# Mutating a nanobody against a TrkA family potassium uptake protein

The target is a TrkA family potassium uptake protein from the Terrabacteria group, possibly just one domain of it.

Target sequence: MSQSLYILVVGCGRLGAALANRLSQLGHSVVVVDINEAAFRALSSDFGGFQQVGDAAELSVLRQADIHRADALLAVTGEDTLNLMVAQVARMVFQVSYRYRLADSLWIFVAR

The binder is a 112-residue nanobody, starting from: EVQLVESGGGLVQAGGSLRLSCVASGITVADEALAWYRQPPGNERDWVATIVEDIIKYADSVKGRFTVSRDNAKNTLYLQMNSLEPEDTATYYCWDLFTMIWGQGTLVTVSS

Structure prediction before any mutation:
Amino acid sequence: MSQSLYILVVGCGRLGAALANRLSQLGHSVVVVDINEAAFRALSSDFGGFQQVGDAAELSVLRQADIHRADALLAVTGEDTLNLMVAQVARMVFQVSYRYRLADSLWIFVAR
Amino acid sequence: EVQLVESGGGLVQAGGSLRLSCVASGITVADEALAWYRQPPGNERDWVATIVEDIIKYADSVKGRFTVSRDNAKNTLYLQMNSLEPEDTATYYCWDLFTMIWGQGTLVTVSS
């Protein structure tokens, strides 16, 4: 519970930023991915993680974010199709059954 | 120790209303990402609603009928369920993303 994790947040809209800010405040290592660099303005001034500009539909972007080392991935963009695609990649990479839905197409994956 | 305790379930006729409560301890409801799930008899848990800060999202099947709210003074999450249908019959759970803790569930039975 208090252990520091490496967490990948895909999408930095209102929901993604709120989650990323809180996870950083809890002491986790957070990487936030968004295609729009301006979206990172929603992160708090004391956000201690990393910001990566890129299209999460591209596997290279997810690899650059070290998805294979992530303890958890949150697919929380504003686009349902993108979230589902990222969720499929996360399922293949983590090979775990732990997943939780935050909205119709928003997902959390936790590695084993 | 973090705990979530649901209450307020019961038997109600179709068209009726119930309000579910999820009392939290060990965490502060206002600071968490909280969700309601439900598990119909013989089925998997299904997402109902999420609240993170001022962001609230609902499953399409409950939009307009269910409302999520918080009472920070009582450290309690609520689910107001109106216009209940037999298909809403399920055990309802609250869940906290940041601790990954589930409540024990409260059974709602909607009779026709």

Numbering runs sequentially along each chain, without an antibody scheme. The target's site has a helical side (Arg14, Leu15, Ala18, Leu19, Arg22, Leu23 and Leu26) and a strand side (Tyr100 through Ala103, Leu106 and Ile108), with Asp104 in a loop. Every structure and effect here is computed, not measured. Each trial makes one mutation in the running best, initially the starting design, and is compared with it.

## Trial 1: Glu53 to Asp

With Asp in place of Glu53 in CDR2, predicted affinity will probably stay put. Glu rests against the target's Ala18, while the shorter Asp hardly reaches it. The binder's Leu97 also loses contact with target Leu102. Neither loss seems to matter much here, and Glu53 stays.

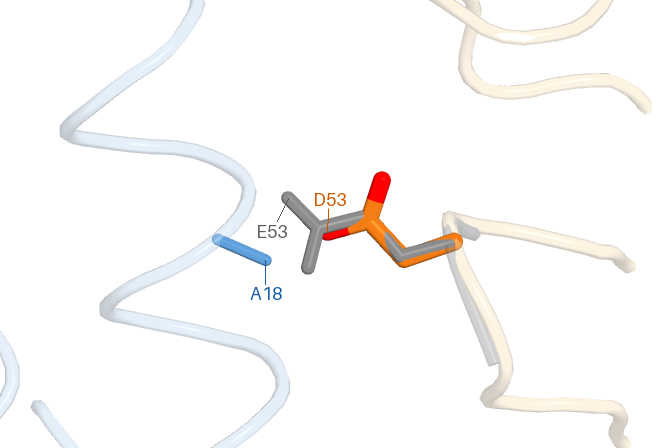
Glu53 to Asp beside Ala18, with the old side chain gray, the new one orange and target residues blue. Each close-up shows one of several predicted models, with close polar atoms joined by dashes; some don't hold up in repeat predictions, and the text doesn't count them.

## Trial 2: Ile55 to Glu

Changing Ile55 to Glu, also in CDR2, appears to impair modelled binding. Ile lies against the target's Arg14 and Leu15. Glu keeps the Arg14 contact and adds a salt bridge to it, but lets go of Leu15, while the binder's Lys57 comes off target Leu106. The charge pair apparently cannot pay for the lost nonpolar contact.

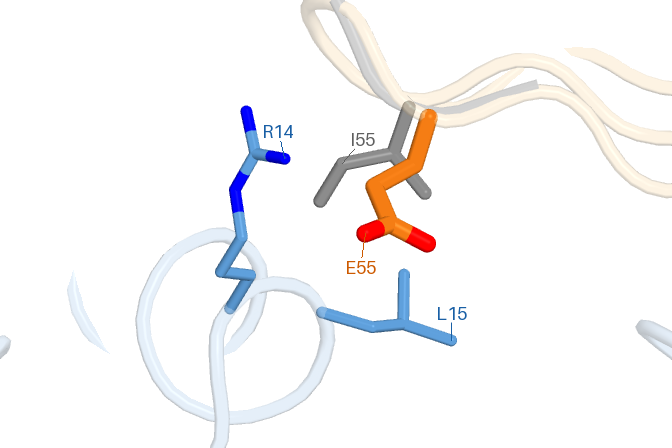
Ile55 to Glu, with target Arg14 and Leu15.

## Trial 3: Ile55 to Arg

Predicted binding after Ile55 to Arg: sharply reduced. The variant cannot be placed reliably on the target, so there are no new contacts to read. Plausibly, a positive charge is unwelcome beside the target's Arg14 and makes a poor partner for Leu15.

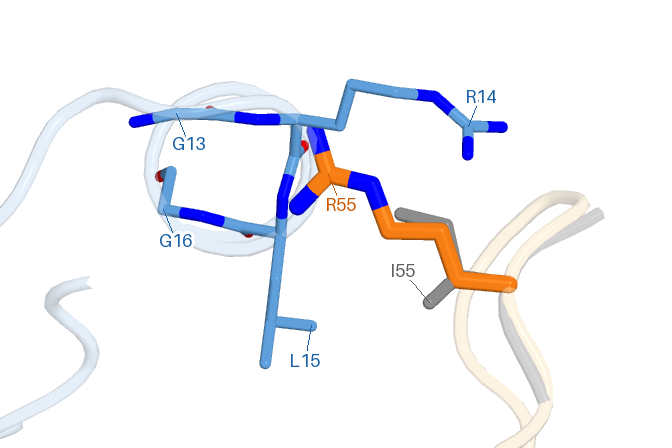
Ile55 to Arg, laid onto the earlier design's pose, with target Gly13, Arg14, Leu15 and Gly16.

## Trial 4: Ile55 to Met

Honestly, the Ile55 to Met mutant looks like an improvement in predicted binding. Met touches the same target residues as Ile, Arg14 and Leu15, so the contacts alone don't explain the gain. Its longer, unbranched nonpolar chain may settle against them more comfortably. Met55 joins the running best.

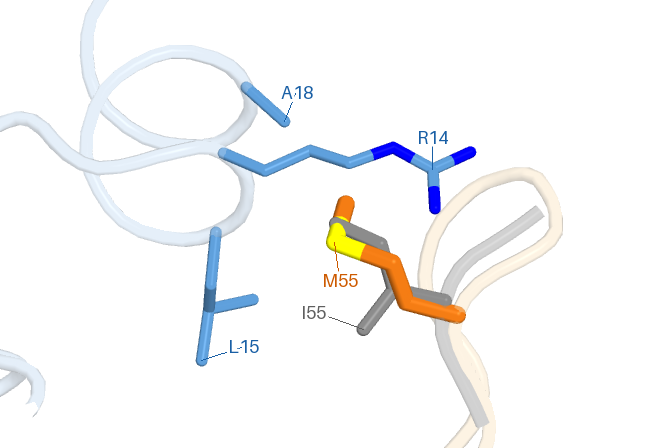
Ile55 to Met, with target Arg14, Leu15 and Ala18.

## Trial 5: Val52 to Leu

The Val52 to Leu variant's predicted engagement with the target likely fades. This CDR2 valine sits against the target's Leu15 and Leu19. Leu keeps Leu19 but trades Leu15 for Ala18, and the binder's Lys57 loses target Leu106. My reading is that the larger side chain nudges the loop out of place.

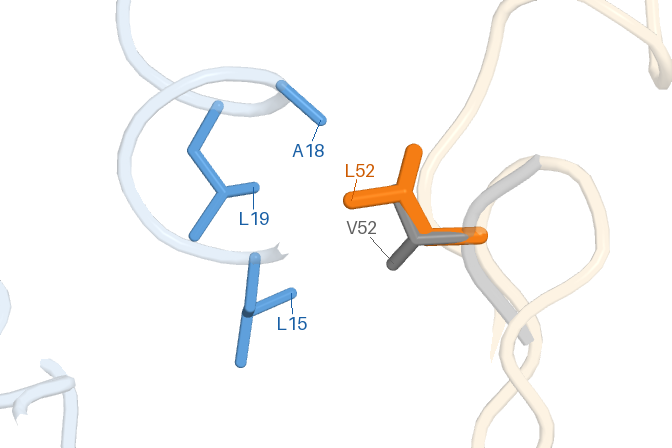
Val52 to Leu, with target Leu15, Ala18 and Leu19.

## Trial 6: Leu97 to Gly

If Leu97 in CDR3 becomes Gly, expected affinity will probably drop steeply. Leu nestles against the target's Leu102 and Ile108, whereas the Gly variant has no trustworthy bound arrangement. Removing the side chain presumably leaves a hydrophobic gap and may loosen the loop too.

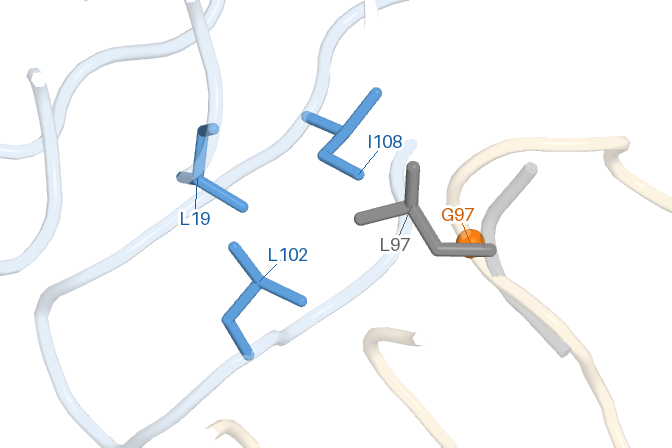
Leu97 to Gly, with target Leu19, Leu102 and Ile108.

## Trial 7: Val52 to Ile

Swapping Val52 for Ile appears to impair predicted binding severely. Ile holds the target's Leu15 but loses Leu19, which the binder's Leu97 now touches instead. The binder's Lys57 again separates from target Leu106. Ile is only one methylene larger than Val, which suggests very little spare room. Val52 stays.

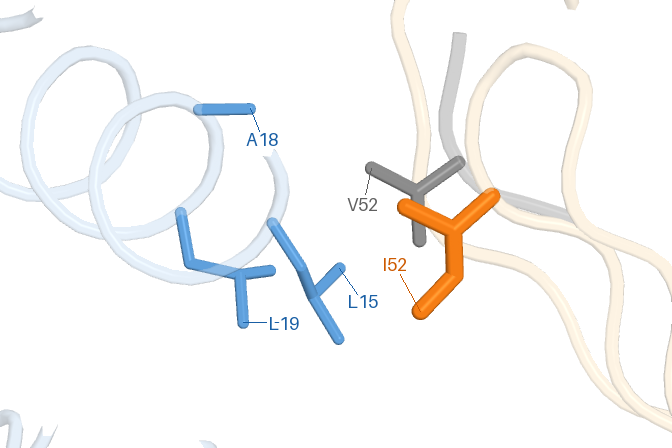
Val52 to Ile, with target Leu15, Ala18 and Leu19.

## Trial 8: Ala33 to Leu

Modelled binding after Ala33 to Leu, in CDR1: greatly reduced. Ala just grazes the target's Leu19, while Leu presses against both Leu19 and Leu102. However, three other binder residues lose contacts: Thr50 its packing on target Leu102, Val52 on Leu15 and Lys57 on Leu106. The added bulk seems to wedge CDR2 away from the surface.

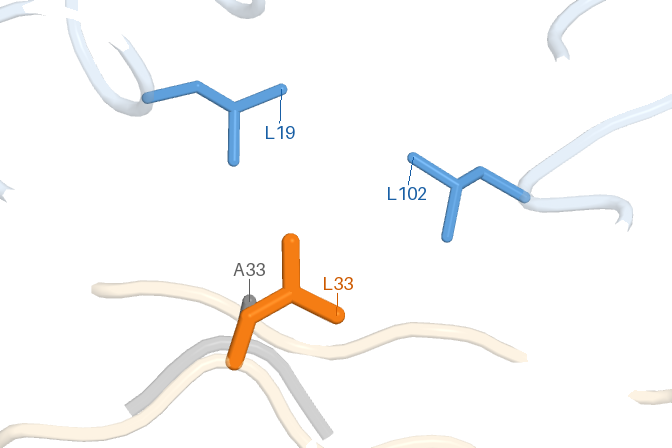
Ala33 to Leu, with target Leu19 and Leu102.

## Trial 9: Asp54 to His

The Asp54 to His mutant looks like a step backward in the prediction. This CDR2 aspartate forms a salt bridge with the target's Arg14, which His only brushes. Losing the negative charge is the likeliest cause, so here an acid seems to earn its place. Asp54 is kept.

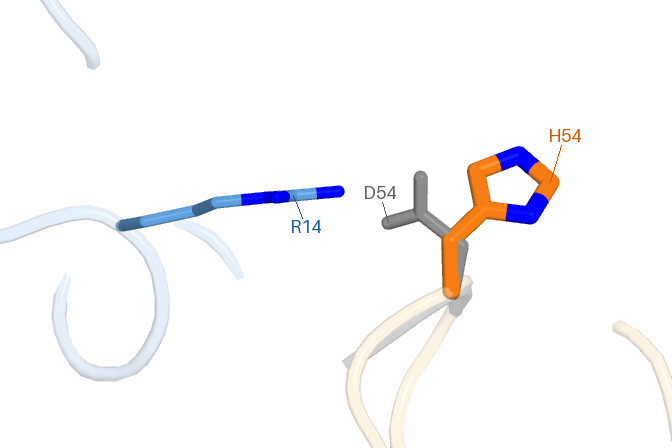
Asp54 to His, with target Arg14.

## Trial 10: Leu97 to Val

The Leu97 to Val variant's computed engagement with the target likely remains steady. Val makes only glancing contact with the target's Leu102 and Ile108, where Leu sits snugly. Set beside the Gly result, this suggests that a modest nonpolar side chain is enough, even with looser packing. The running best keeps Leu97.

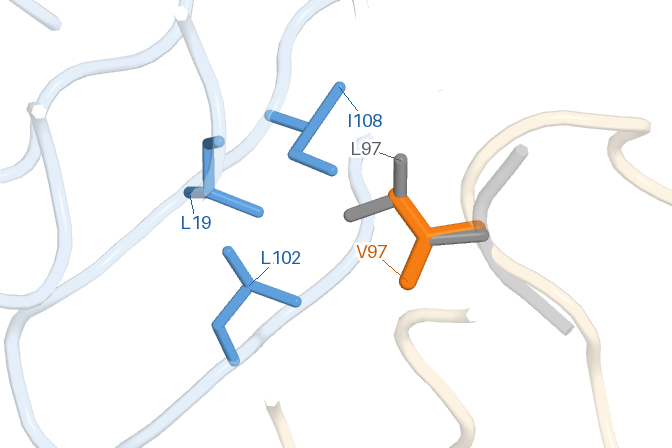
Leu97 to Val, with target Leu19, Leu102 and Ile108.

## Trial 11: Asp31 to Leu

With Leu replacing Asp31 in CDR1, predicted affinity will probably increase. In the running best, Asp31 holds the target's Arg22 only through a backbone hydrogen bond. Leu preserves that bond and also lies against the arginine. Arginine has a hydrocarbon stretch below its charged tip, which may be why a nonpolar neighbor suits it. Leu31 is carried forward alongside Met55.

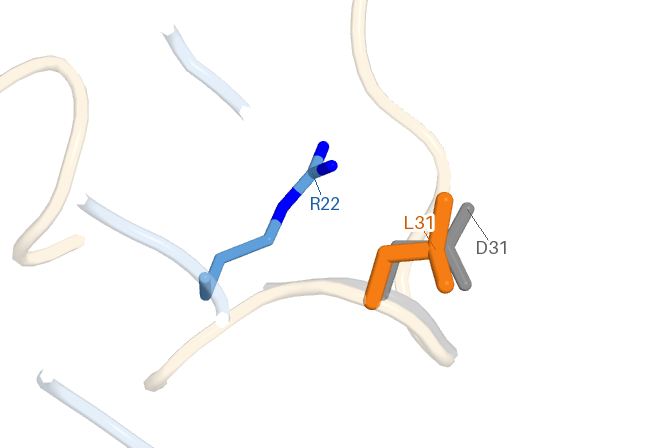
Asp31 to Leu, with target Arg22.

## Trial 12: Met55 to Gly

Changing Met55 to Gly appears to weaken predicted binding drastically. Met covers the target's Arg14 and Leu15, and without its side chain no dependable complex emerges. That points to this packing as an anchor for CDR2, though glycine's extra flexibility could contribute.

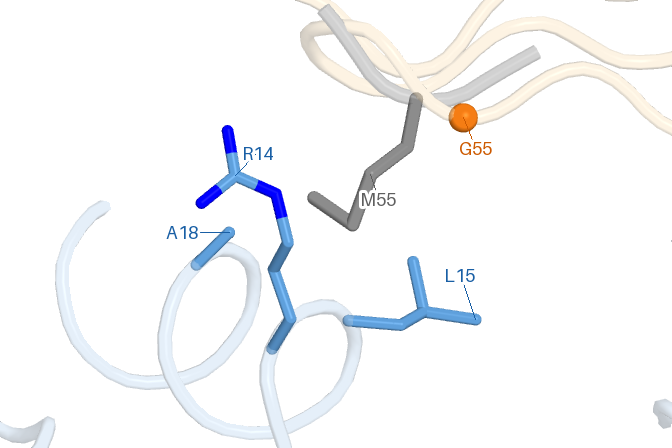
Met55 to Gly, with target Arg14, Leu15 and Ala18.

## Trial 13: Val52 to Ile, with Leu31 present

Expected binding after Val52 to Ile in this background: again much reduced. As before, Ile keeps the target's Leu15 and drops Leu19. The disturbance spreads, with the binder's Leu31, Met55 and Lys57 losing their packing on target Arg22, Arg14 and Leu106, respectively. The repeat strengthens the case for a tight size limit at position 52.

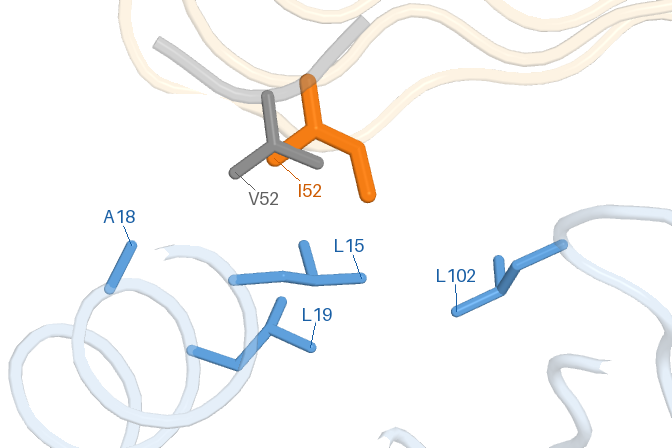
Val52 to Ile, with target Leu15, Ala18, Leu19 and Leu102.

## Trial 14: Lys57 to Tyr

The Lys57 to Tyr mutant, in CDR2, looks like a step forward for predicted affinity. Lys at this point lies along the target's Ala103 and Leu106. Tyr keeps Ala103 and exchanges Leu106 for Leu15, spanning the strand and helical sides of the site. A broad, uncharged ring probably suits this nonpolar patch better than a flexible cation. Tyr57 enters the running best.

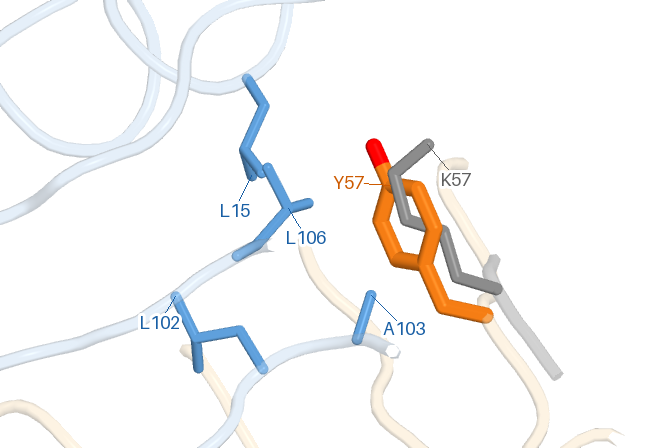
Lys57 to Tyr, with target Leu15, Leu102, Ala103 and Leu106.

## Trial 15: Tyr57 to Arg

The Tyr57 to Arg variant's modelled engagement with the target likely weakens. Where Tyr sits firmly on the target's Leu15 and Ala103, Arg only skims those two, along with Leu102 and Leu106. None of them can balance its charge, so length alone seems no substitute for the ring.

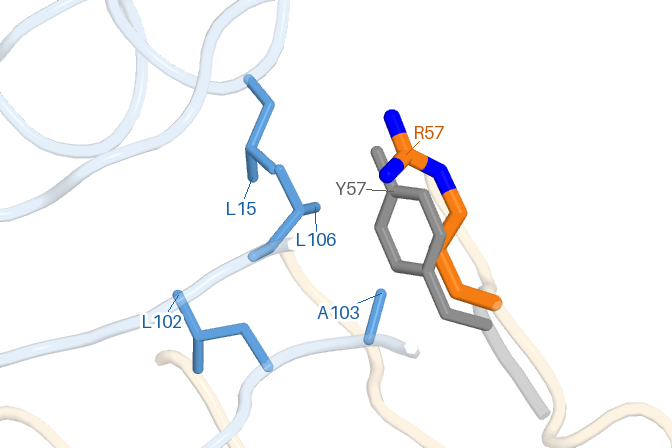
Tyr57 to Arg, with target Leu15, Leu102, Ala103 and Leu106.

## Trial 16: Met55 to Val

If Met55 becomes Val, predicted affinity will probably fall a long way. Val still touches the target's Arg14 but misses Leu15, and the binder's Asp54 loses its salt bridge to Arg14. Being nonpolar is apparently not enough here. Ile and Met both reach Leu15, whereas Val seems too short.

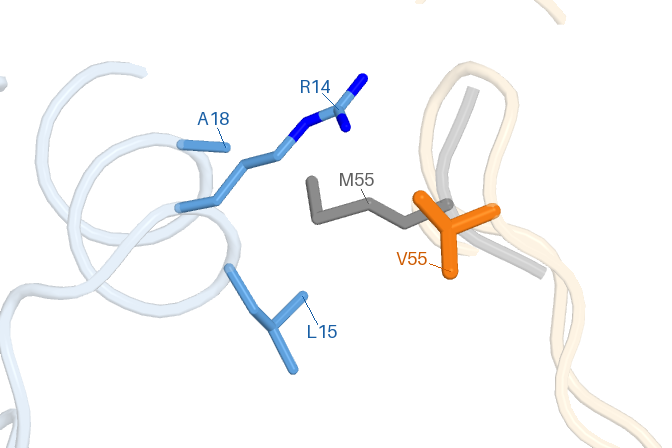
Met55 to Val, with target Arg14, Leu15 and Ala18.

## Trial 17: Leu97 to Asp

Replacing Leu97 with Asp appears to damage computed binding badly. Asp keeps contact with the target's Ile108 but not Leu102, and target Tyr100 gains the binder's Tyr37 as a neighbor while losing Met100. Since Val is tolerated despite looser contacts, the likely problem is a charge buried among hydrophobic side chains.

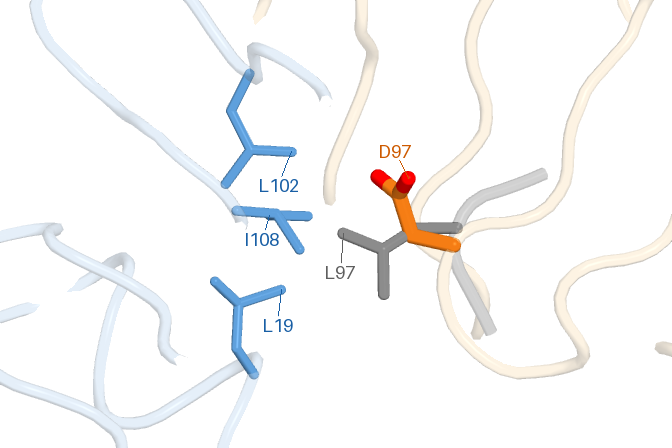
Leu97 to Asp, with target Leu19, Leu102 and Ile108.

## Trial 18: Tyr57 to Phe

Predicted binding after Tyr57 to Phe: unchanged, tentatively. Phe rests on the target's Leu15 and Ala103 just as Tyr does. This suggests that the ring does the work and the hydroxyl adds little. Tyr57 stays.

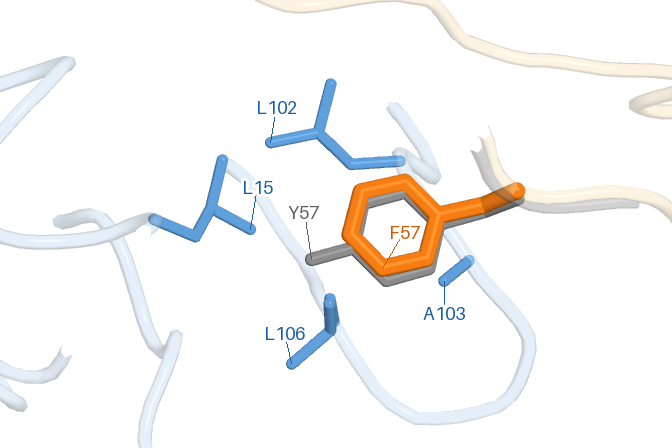
Tyr57 to Phe, with target Leu15, Leu102, Ala103 and Leu106.

## The overall best design

The best design combines Ile55 to Met, Asp31 to Leu and Lys57 to Tyr. It is predicted to bind far better than the starting nanobody, and its interface is modelled with confidence.

Final sequence: EVQLVESGGGLVQAGGSLRLSCVASGITVALEALAWYRQPPGNERDWVATIVEDMIYYADSVKGRFTVSRDNAKNTLYLQMNSLEPEDTATYYCWDLFTMIWGQGTLVTVSS

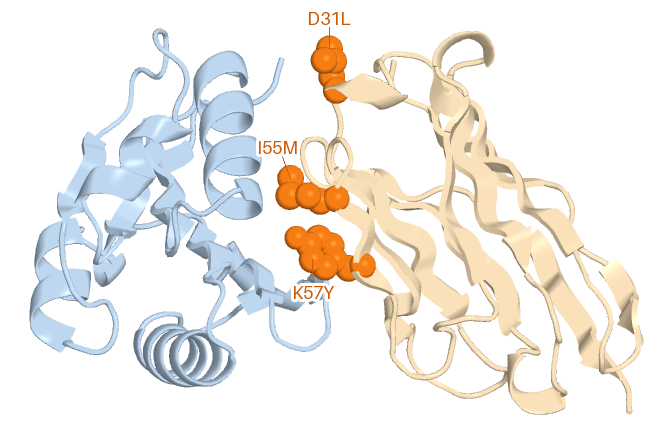
The whole final complex, target pale blue and binder pale orange, with side chains that differ from the start as orange spheres.

## What this target wants from a binder

The predictions favor closely fitted nonpolar side chains around the target's Leu15. That means Val at binder position 52, a long hydrophobic residue at 55 (Met being the best tried), and an aromatic ring at 57, either Tyr or Phe. On the strand side, position 97 does well with Leu or Val facing target Leu102 and Ile108.

The target's arginines take both charged and nonpolar partners. Arg14 has a salt bridge from Asp54 and packing from Met55. In the final model, Arg22 similarly has a salt bridge from Glu32 and packing from Leu31.

Other contacts persist from start to finish, though no mutation tests them. The binder's Phe98 lies against target Leu19, Arg22, Leu23 and Leu26. Its Trp95, Met100 and Trp102 surround target Tyr100, and its Trp47 covers Arg101 through Ala103. Binder Tyr37 and Thr50 hydrogen bond to the backbone of target Arg101 and Leu102, respectively.

The predictions argue against extra bulk at binder positions 33 and 52, shrinking 55 to Val or Gly, Gly at 97, and giving up the acid at 54. They also disfavor the charged residues tried at 55, 57 and 97, even Glu55 with its new salt bridge. A new contact is worth having only if the surrounding ones hold up.